# Side-chain edits in a minibinder against a bacterial MmcQ-like protein

The site on this bacterial MmcQ-like protein mixes aromatic and aliphatic side chains with many charged ones, mostly basic, and much of it lies in loops. A binder must cover the nonpolar surface while leaving the neighbouring polar groups access to water or to suitable partners. All structures and outcomes described here are computed predictions that have not been verified by measurement.

Target sequence: MDIEEFRDYCLSLPLTEETTPFDETTLVYKIGGRMYACADMADFGWVAVKCDPDEALRLRERYPEVGEAWHFDKRHWNGIRTDGDLPEAFIREQIRNSYLLVVHRNVTPRSLRDEILRCIEKQGLSE

Starting binder, 81 residues: QNLDDLPDEKLRERVGFIIDAFEEVGREITEKEIDAIFERVRKETRGLSKEEAKKRIKEILKEEGFPKATEFAIDFYIFAN

Predicted starting complex, target first:
Amino acid sequence: MDIEEFRDYCLSLPLTEETTPFDETTLVYKIGGRMYACADMADFGWVAVKCDPDEALRLRERYPEVGEAWHFDKRHWNGIRTDGDLPEAFIREQIRNSYLLVVHRNVTPRSLRDEILRCIEKQGLSE
Amino acid sequence: QNLDDLPDEKLRERVGFIIDAFEEVGREITEKEIDAIFERVRKETRGLSKEEAKKRIKEILKEEGFPKATEFAIDFYIFAN
């Protein structure tokens, strides 16, 4: 997966917002004001995604390309190599799962979460 | 001094980023709460050296429920160029 494919996939997710909070080189993707993905555009080789803590451990044990997200809470965030042998579909799945996890578990107030969920139901999620 | 020169909008974004990076799954934090943490960071780091400010931000984040935020992450993200 290259940076353009990563960016295009994140932007395909309903109501997603792209931000650059530091300089032009760090891409942050948010849903309902909460971050679900982060990558360095200038040195694209990893993406950080949020993950259920138990699933995060299972993925790291199973895939050498999945590790701790540097400078993030290591229990709740995975770092995923984008320049290794992982299928693009697997990386998209991790992004989609992070997006959904954040919508269901971190987005507030409930009215905003329900609005996002309605958009997801109507639009569907790209695989 | 260095942090004092960072515009409020930028510092607020970076504080929000650190909060998101160290937020547990299932914790709900409002934009108003993030604003309050940002205001506390700005007020309590005014005039501090970089090293003092990093320590103070870590203490603030711990008190606000983000005890896993490290000085290294704070340095890397809050004090980014």

In the starting design, binder helix 1 lies across target P21, F22, M35 and F72. The following loop runs past target R34, K50, H76 and N106, while helix 4 rests against target H71 and F22. Each variant is made from, and compared with, the working design, meaning the best design so far.

1. For the binder carrying K10Y and F22Y, both in helix 1, predicted association with the target is on par with the working design. Binder Y22 meets target H71, F72 and D73 just as the phenylalanine does, which suggests room for the added hydroxyl. Position 10 gives up only a marginal contact with target T20 and P21. Neither edit is kept.

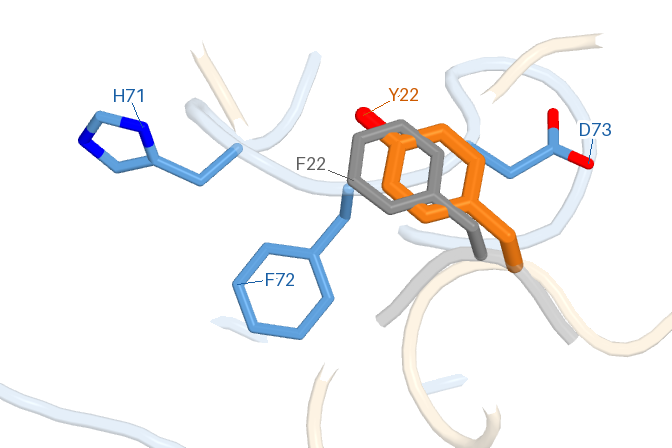
Binder edit F22Y beside target H71, F72 and D73, with the old side chain in gray, the new one in orange and target residues in blue. Only one of the repeated predictions is pictured each time, with dashes for its possible hydrogen bonds; a bond that most other predictions lack is treated as absent in the text.

2. With R27L in the loop after helix 1, the binder is predicted to bind less well. The backbone hydrogen bonds from binder R27 and E24 to target N106 disappear, and the leucine finds no lasting contact. Since these bonds involve the binder's main chain, the edit may act by changing the shape of the loop. R27 stays.

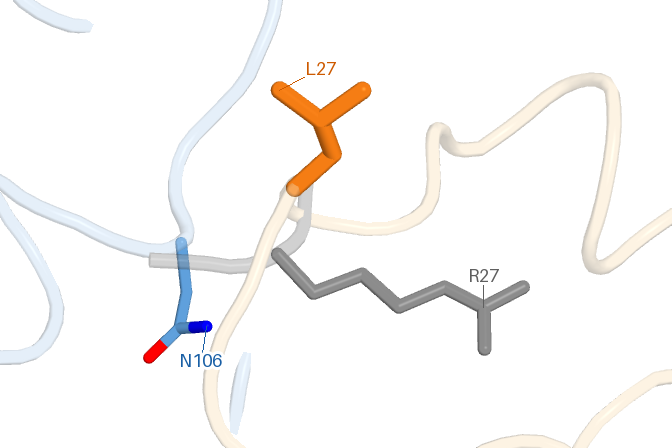
Binder edit R27L with target N106.

3. Carrying A73V in helix 4, the binder forms a stronger modelled interaction than the working design. Local contacts do not explain this, as the valine touches target H71 less than the alanine does. The benefit may come from a shift elsewhere: binder V25 gains contact with target P53 and R75, and the binder E31 backbone bonds to target T108, although some other packing is lost. A73V is carried forward.

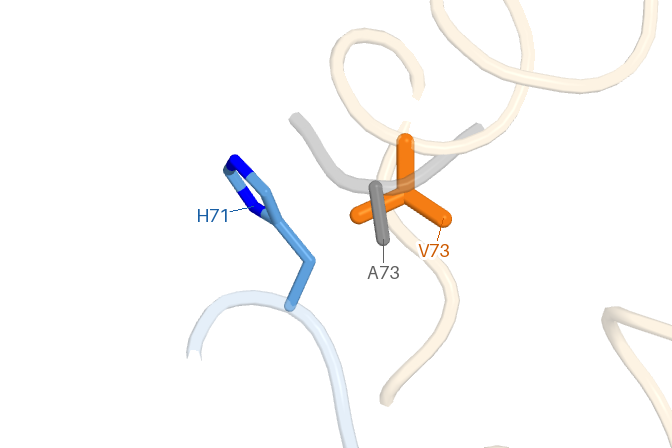
Binder edit A73V with target H71.

4. The expected effect of F22I, at the end of helix 1, is weaker binding. The phenylalanine rests against target H71, whereas isoleucine only grazes target D73. Together with the tolerance of tyrosine in variant 1, this suggests that a large, flat ring reaches surface that a shorter, branched side chain cannot. The edit is discarded.

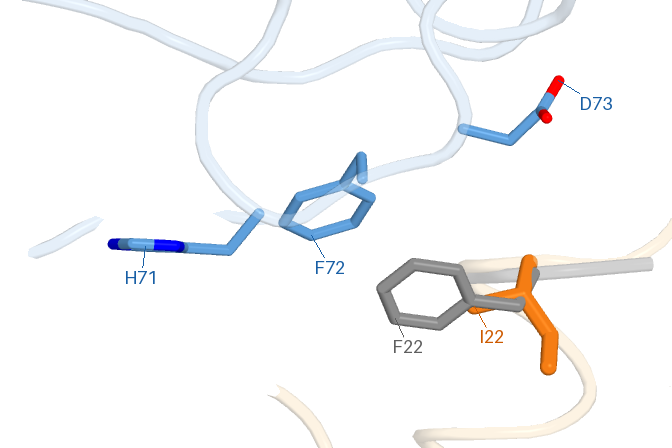
Binder edit F22I near target H71, F72 and D73.

5. When F17Y in helix 1, E28R in the following loop and Y77F in helix 4 are applied, binding is predicted to weaken greatly. The variant cannot be placed reliably on the target, so its contacts offer no explanation. In the working design, binder F17 sits among nonpolar target residues F22, V28, M35, C38 and F72, where a hydroxyl could be costly to bury. E28R also brings positive charge near target R105. Neither possibility is tested alone, and all three edits are dropped.

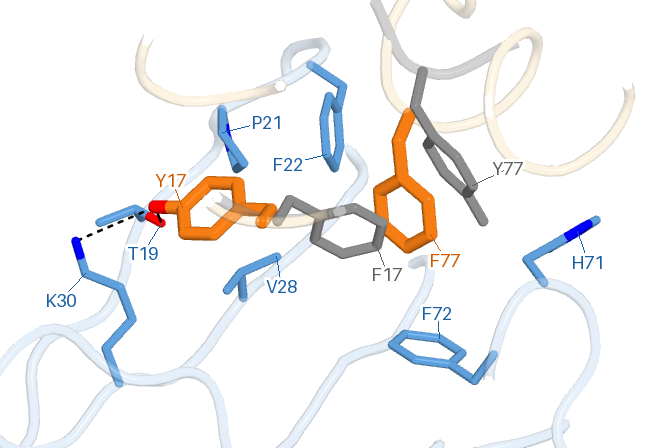
Binder edits F17Y and Y77F with target P21, F22, V28, K30, H71 and F72.

6. Predicted affinity for the variant with loop edits E23N and V25S and helix 2 edit E31T falls sharply, and no dependable binding arrangement emerges. The edits remove the charge that pairs binder E23 with target R34 and K50, as well as the nonpolar surface that binder V25 presents to target P53, R75 and H76. Their separate effects are unresolved, and the working design is unchanged.

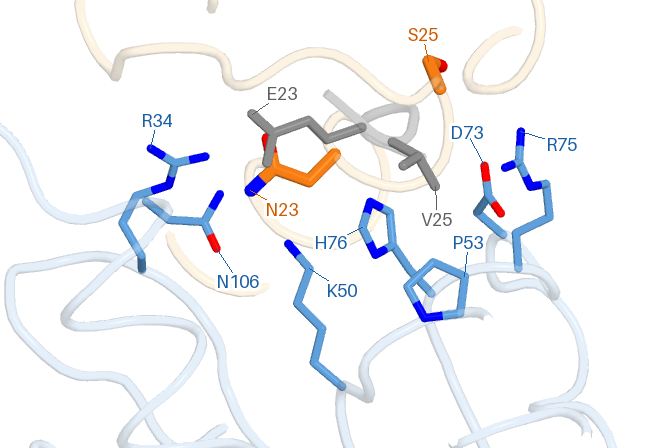
Binder edits E23N and V25S, laid onto the earlier design's pose, with target R34, K50, P53, R75, H76 and N106.

7. For the binder carrying F17V, V25N and Y77M, modelled association is strongly disfavored relative to the working design. Binder V17 touches target P21, F22 and M35 but falls short of V28, C38 and F72. Binder N25 replaces the valine's packing with a hydrogen bond to target R75, and binder M77 fails to hold the tyrosine's contacts with target F22 and H71. Any of these losses could contribute, and no edit is retained.

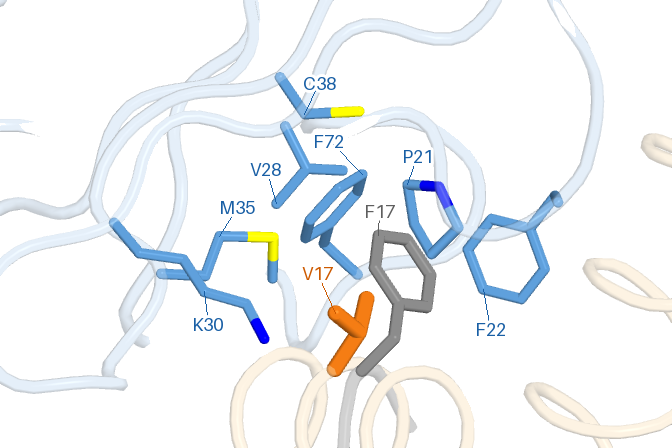
Binder edit F17V among target P21, F22, V28, M35, C38 and F72.

8. With N81L at its C terminus, the binder is expected to bind less well. The asparagine only brushes target F22, and leucine makes no stable contact in its place. Neighbouring binder A80 also loses target F22, so the edit may unsettle the chain end while leaving a nonpolar group exposed. N81 stays.

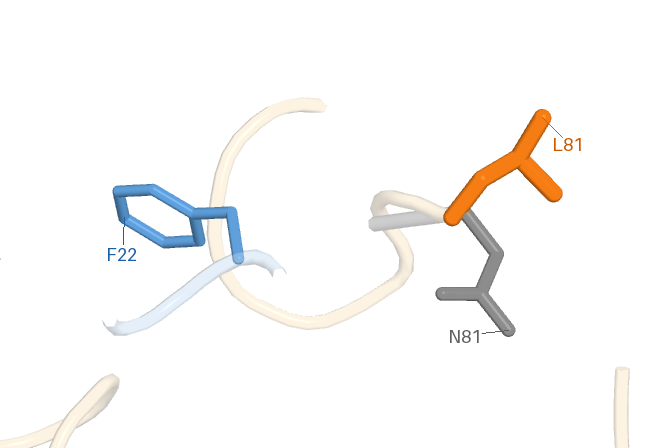
Binder edit N81L with target F22.

9. Carrying F17V, the loop edit I29V and Y77M, the binder forms a stronger predicted interaction than the working design. Binder V17 keeps target F22 and M35, and nearby binder E13 gains a salt bridge to target K30. The flexible binder M77 lies against the rings of target F22 and F72, while binder V29 preserves the backbone hydrogen bond to target R34. All three edits are carried forward. Variant 7 shares F17V and Y77M, so the difference points to V25N there, I29V here, or both.

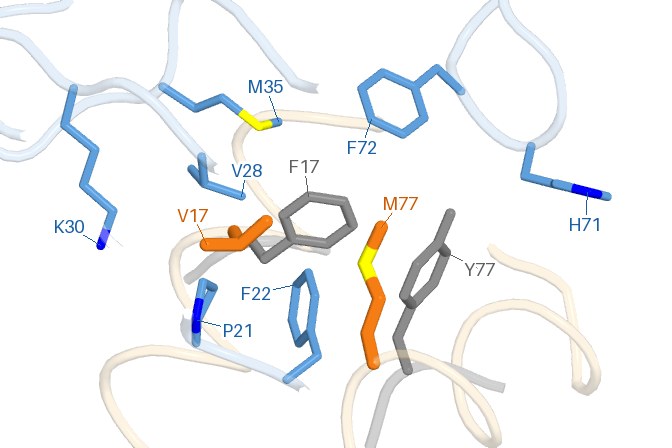
Binder edits F17V and Y77M with target F22, K30, M35, H71 and F72.

10. The expected effect of E24P in the loop and M77Q in helix 4 is that binding gets neither stronger nor weaker. Proline, like the glutamate, only skims target H76. Glutamine keeps target F22 but loses F72. Elsewhere, binder T30 gains contact with target T108 as binder V25 loses its backbone bond to target H76, and these changes may roughly cancel. Neither edit is adopted.

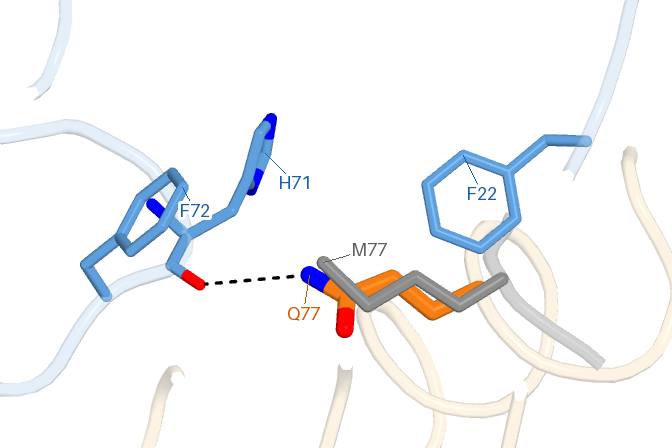
Binder edit M77Q near target F22, H71 and F72.

11. When V25N is applied alone, computed binding weakens greatly. The valine fits against target P53 and H76, and its backbone bonds to the latter. Asparagine offers only a hydrogen bond to target R75. Backbone bonds from binder D20 and A21 to target W77, and from binder E31 to target T108, also vanish. A compact, beta-branched side chain therefore seems to help seat this whole segment, and its loss may account for variant 7. V25 stays.

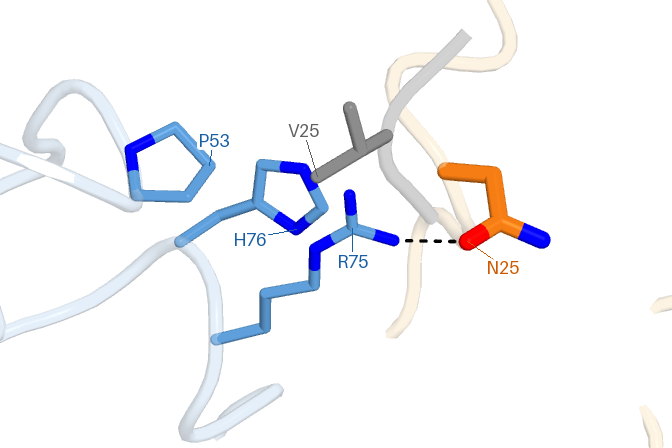
Binder edit V25N with target P53, R75 and H76.

12. Predicted affinity for the variant with E13D, D20N, A21Y and F22H, all in helix 1, drops steeply, and its position on the target becomes uncertain. D20N removes the charge paired with target R34, and E13D shortens the reach to target K30. A21Y adds bulk where the binder backbone bonds to target D73 and W77, while F22H sets a smaller, more polar ring beside target H71 and F72. Crowding and lost charge pairing are plausible but inseparable causes. The edits are dropped.

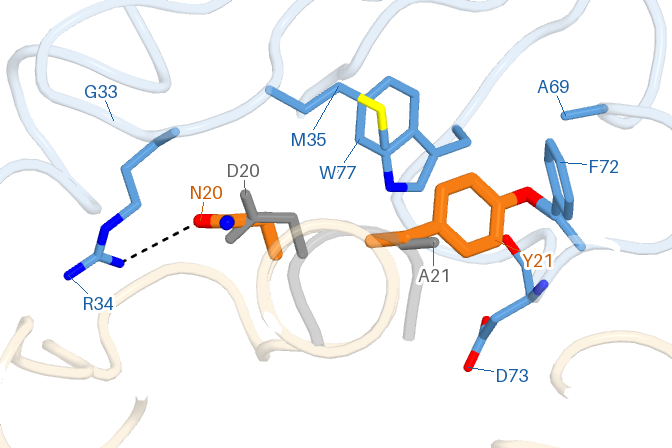
Binder edits A21Y and D20N with target R34, M35, F72, D73 and W77.

13. For the binder carrying V25T and E31K, modelled association is level with the working design. Threonine gives up the valine's packing but keeps the backbone bond to target H76 and adds a side-chain hydrogen bond to it. Its valine-like branching may be why it is tolerated here when asparagine is not. Binder position 31 bonds to target T108 through its backbone, and this survives the charge reversal. Neither edit is kept.

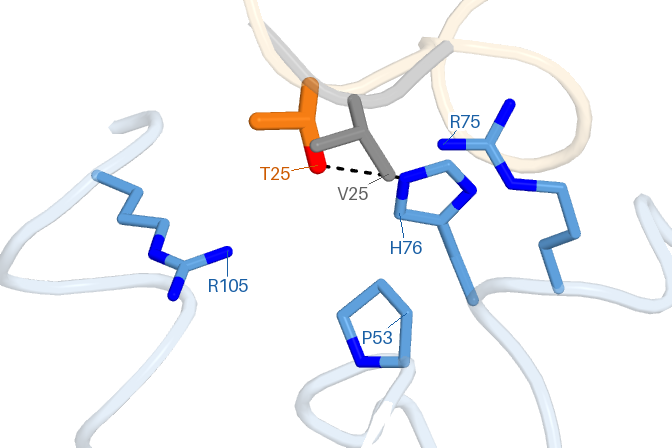
Binder edit V25T near target P53, R75, H76 and R105.

14. With D5N near the N terminus and A80S near the C terminus, the binder is predicted to bind better. Position 5 has no persistent target contact in either form, and serine, like alanine, lies against target F22. The contact changes occur elsewhere: binder E31 gains a salt bridge to target R34 and binder T30 meets target T108, while backbone bonds to target H76 and W77 are lost. Both edits are carried forward, although this variant cannot divide the credit.

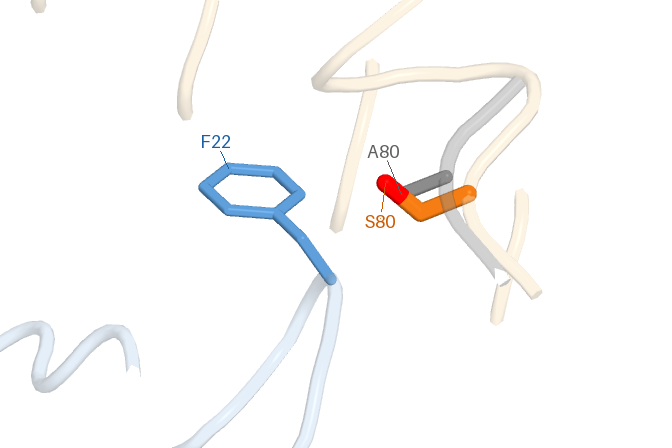
Binder edit A80S with target F22.

15. Carrying the reversal S80A, the binder forms a weaker predicted interaction than the working design. Because binder N5 remains, this isolates a benefit from the serine. Both side chains touch target F22, so that contact does not explain the difference. Binder F22 loses target H71 and binder T30 loses target T108, suggesting that the hydroxyl influences how the binder sits overall. S80 stays.

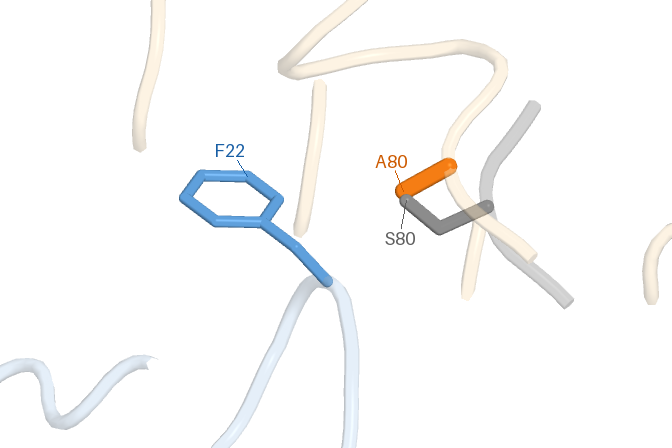
Binder edit S80A with target F22.

16. The expected effect of E23S in the loop, K32A in helix 2, and F72D and V73S in helix 4 is stronger binding. Binder D72 replaces ring packing with a hydrogen bond to target H71, and binder S73 bonds to that histidine's backbone while still resting against it. Polar partners may suit this residue, since histidine can both donate and accept hydrogen bonds. Binder S23 gives up the salt bridges to target R34 and K50 and the bond to target N106, making a backbone bond to K50 instead. Position 32 remains without a stable contact. The edits are carried forward as a group, with none individually credited.

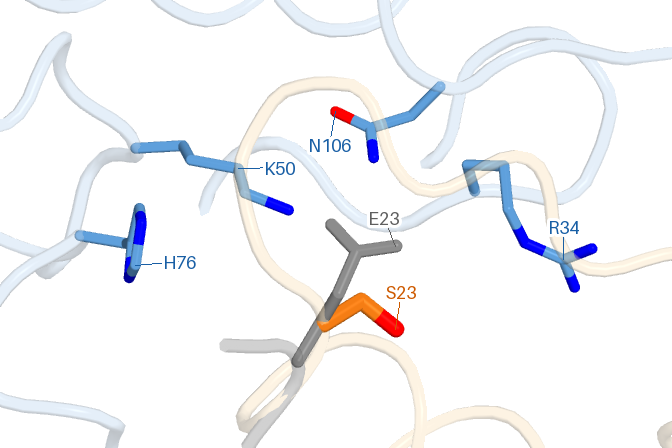
Binder edit E23S near target R34, K50, H76 and N106.

17. When E13A in helix 1 and the loop edits E24D, V25T and E28P are applied, binding is predicted to weaken. Binder A13 and P28 cannot make the glutamates' salt bridges to target K30 and R113, and binder G26 loses its backbone bond to target R105. Binder D24 keeps the earlier contacts, and binder T25 still meets target H76 and L101. Lost charge pairing and a loop reshaped by proline are reasonable, though unisolated, explanations. The edits are not retained.

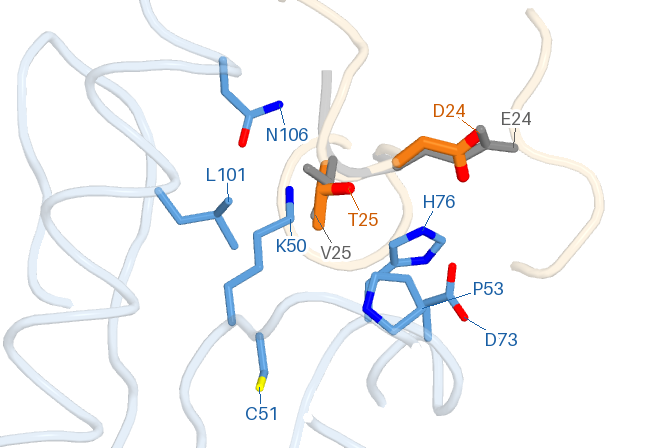
Binder edits V25T and E24D with target K50, P53, H76, L101 and N106.

The best design overall is variant 16, which is predicted to bind far better than the starting design and has a confidently modelled interface. It differs from the start by D5N, F17V, E23S, I29V, K32A, F72D, A73S, Y77M and A80S.

Final binder sequence: QNLDNLPDEKLRERVGVIIDAFSEVGREVTEAEIDAIFERVRKETRGLSKEEAKKRIKEILKEEGFPKATEDSIDFMIFSN

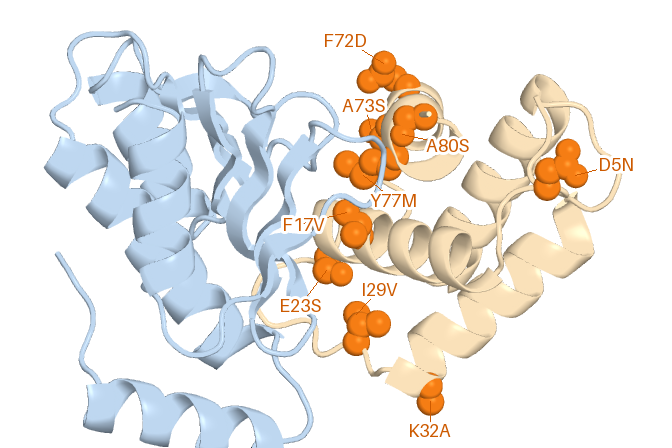
The whole final complex, with the target in pale blue, the binder in pale orange and side chains that differ from the start as orange spheres.

The predictions favor a binder whose first helix lays nonpolar side chains over the target, with acidic residues alongside. Valine at binder position 17 suffices to cover target P21, F22 and M35, while binder E13 and D20 pair with target K30 and R34. Alanine at 21 sits where the two backbones meet, and position 22 favors phenylalanine or tyrosine near target F72 and D73.

In the following loop, the predictions favor a compact, beta-branched residue at 25 against target H76, with valine the best supported. They also favor keeping binder R27, whose backbone bonds to target N106. Binder E28 pairs with target R113, whereas the charge at 23 appears dispensable in the final combination. At the C-terminal end, the favored design presents small polar residues at 72 and 73 to target H71, phenylalanine at 76 and methionine at 77 to the target's aromatic rings, and serine at 80, which in the final model hydrogen-bonds to the backbone of target F22.

The clearest choices to avoid, each predicted to weaken binding on its own, are asparagine at binder position 25, isoleucine at 22, leucine at 27 or 81, and alanine in place of serine at 80. Bulk at 21 and removal of the acids at 13, 20 or 28 also appear unfavorable, but that evidence comes only from combined edits.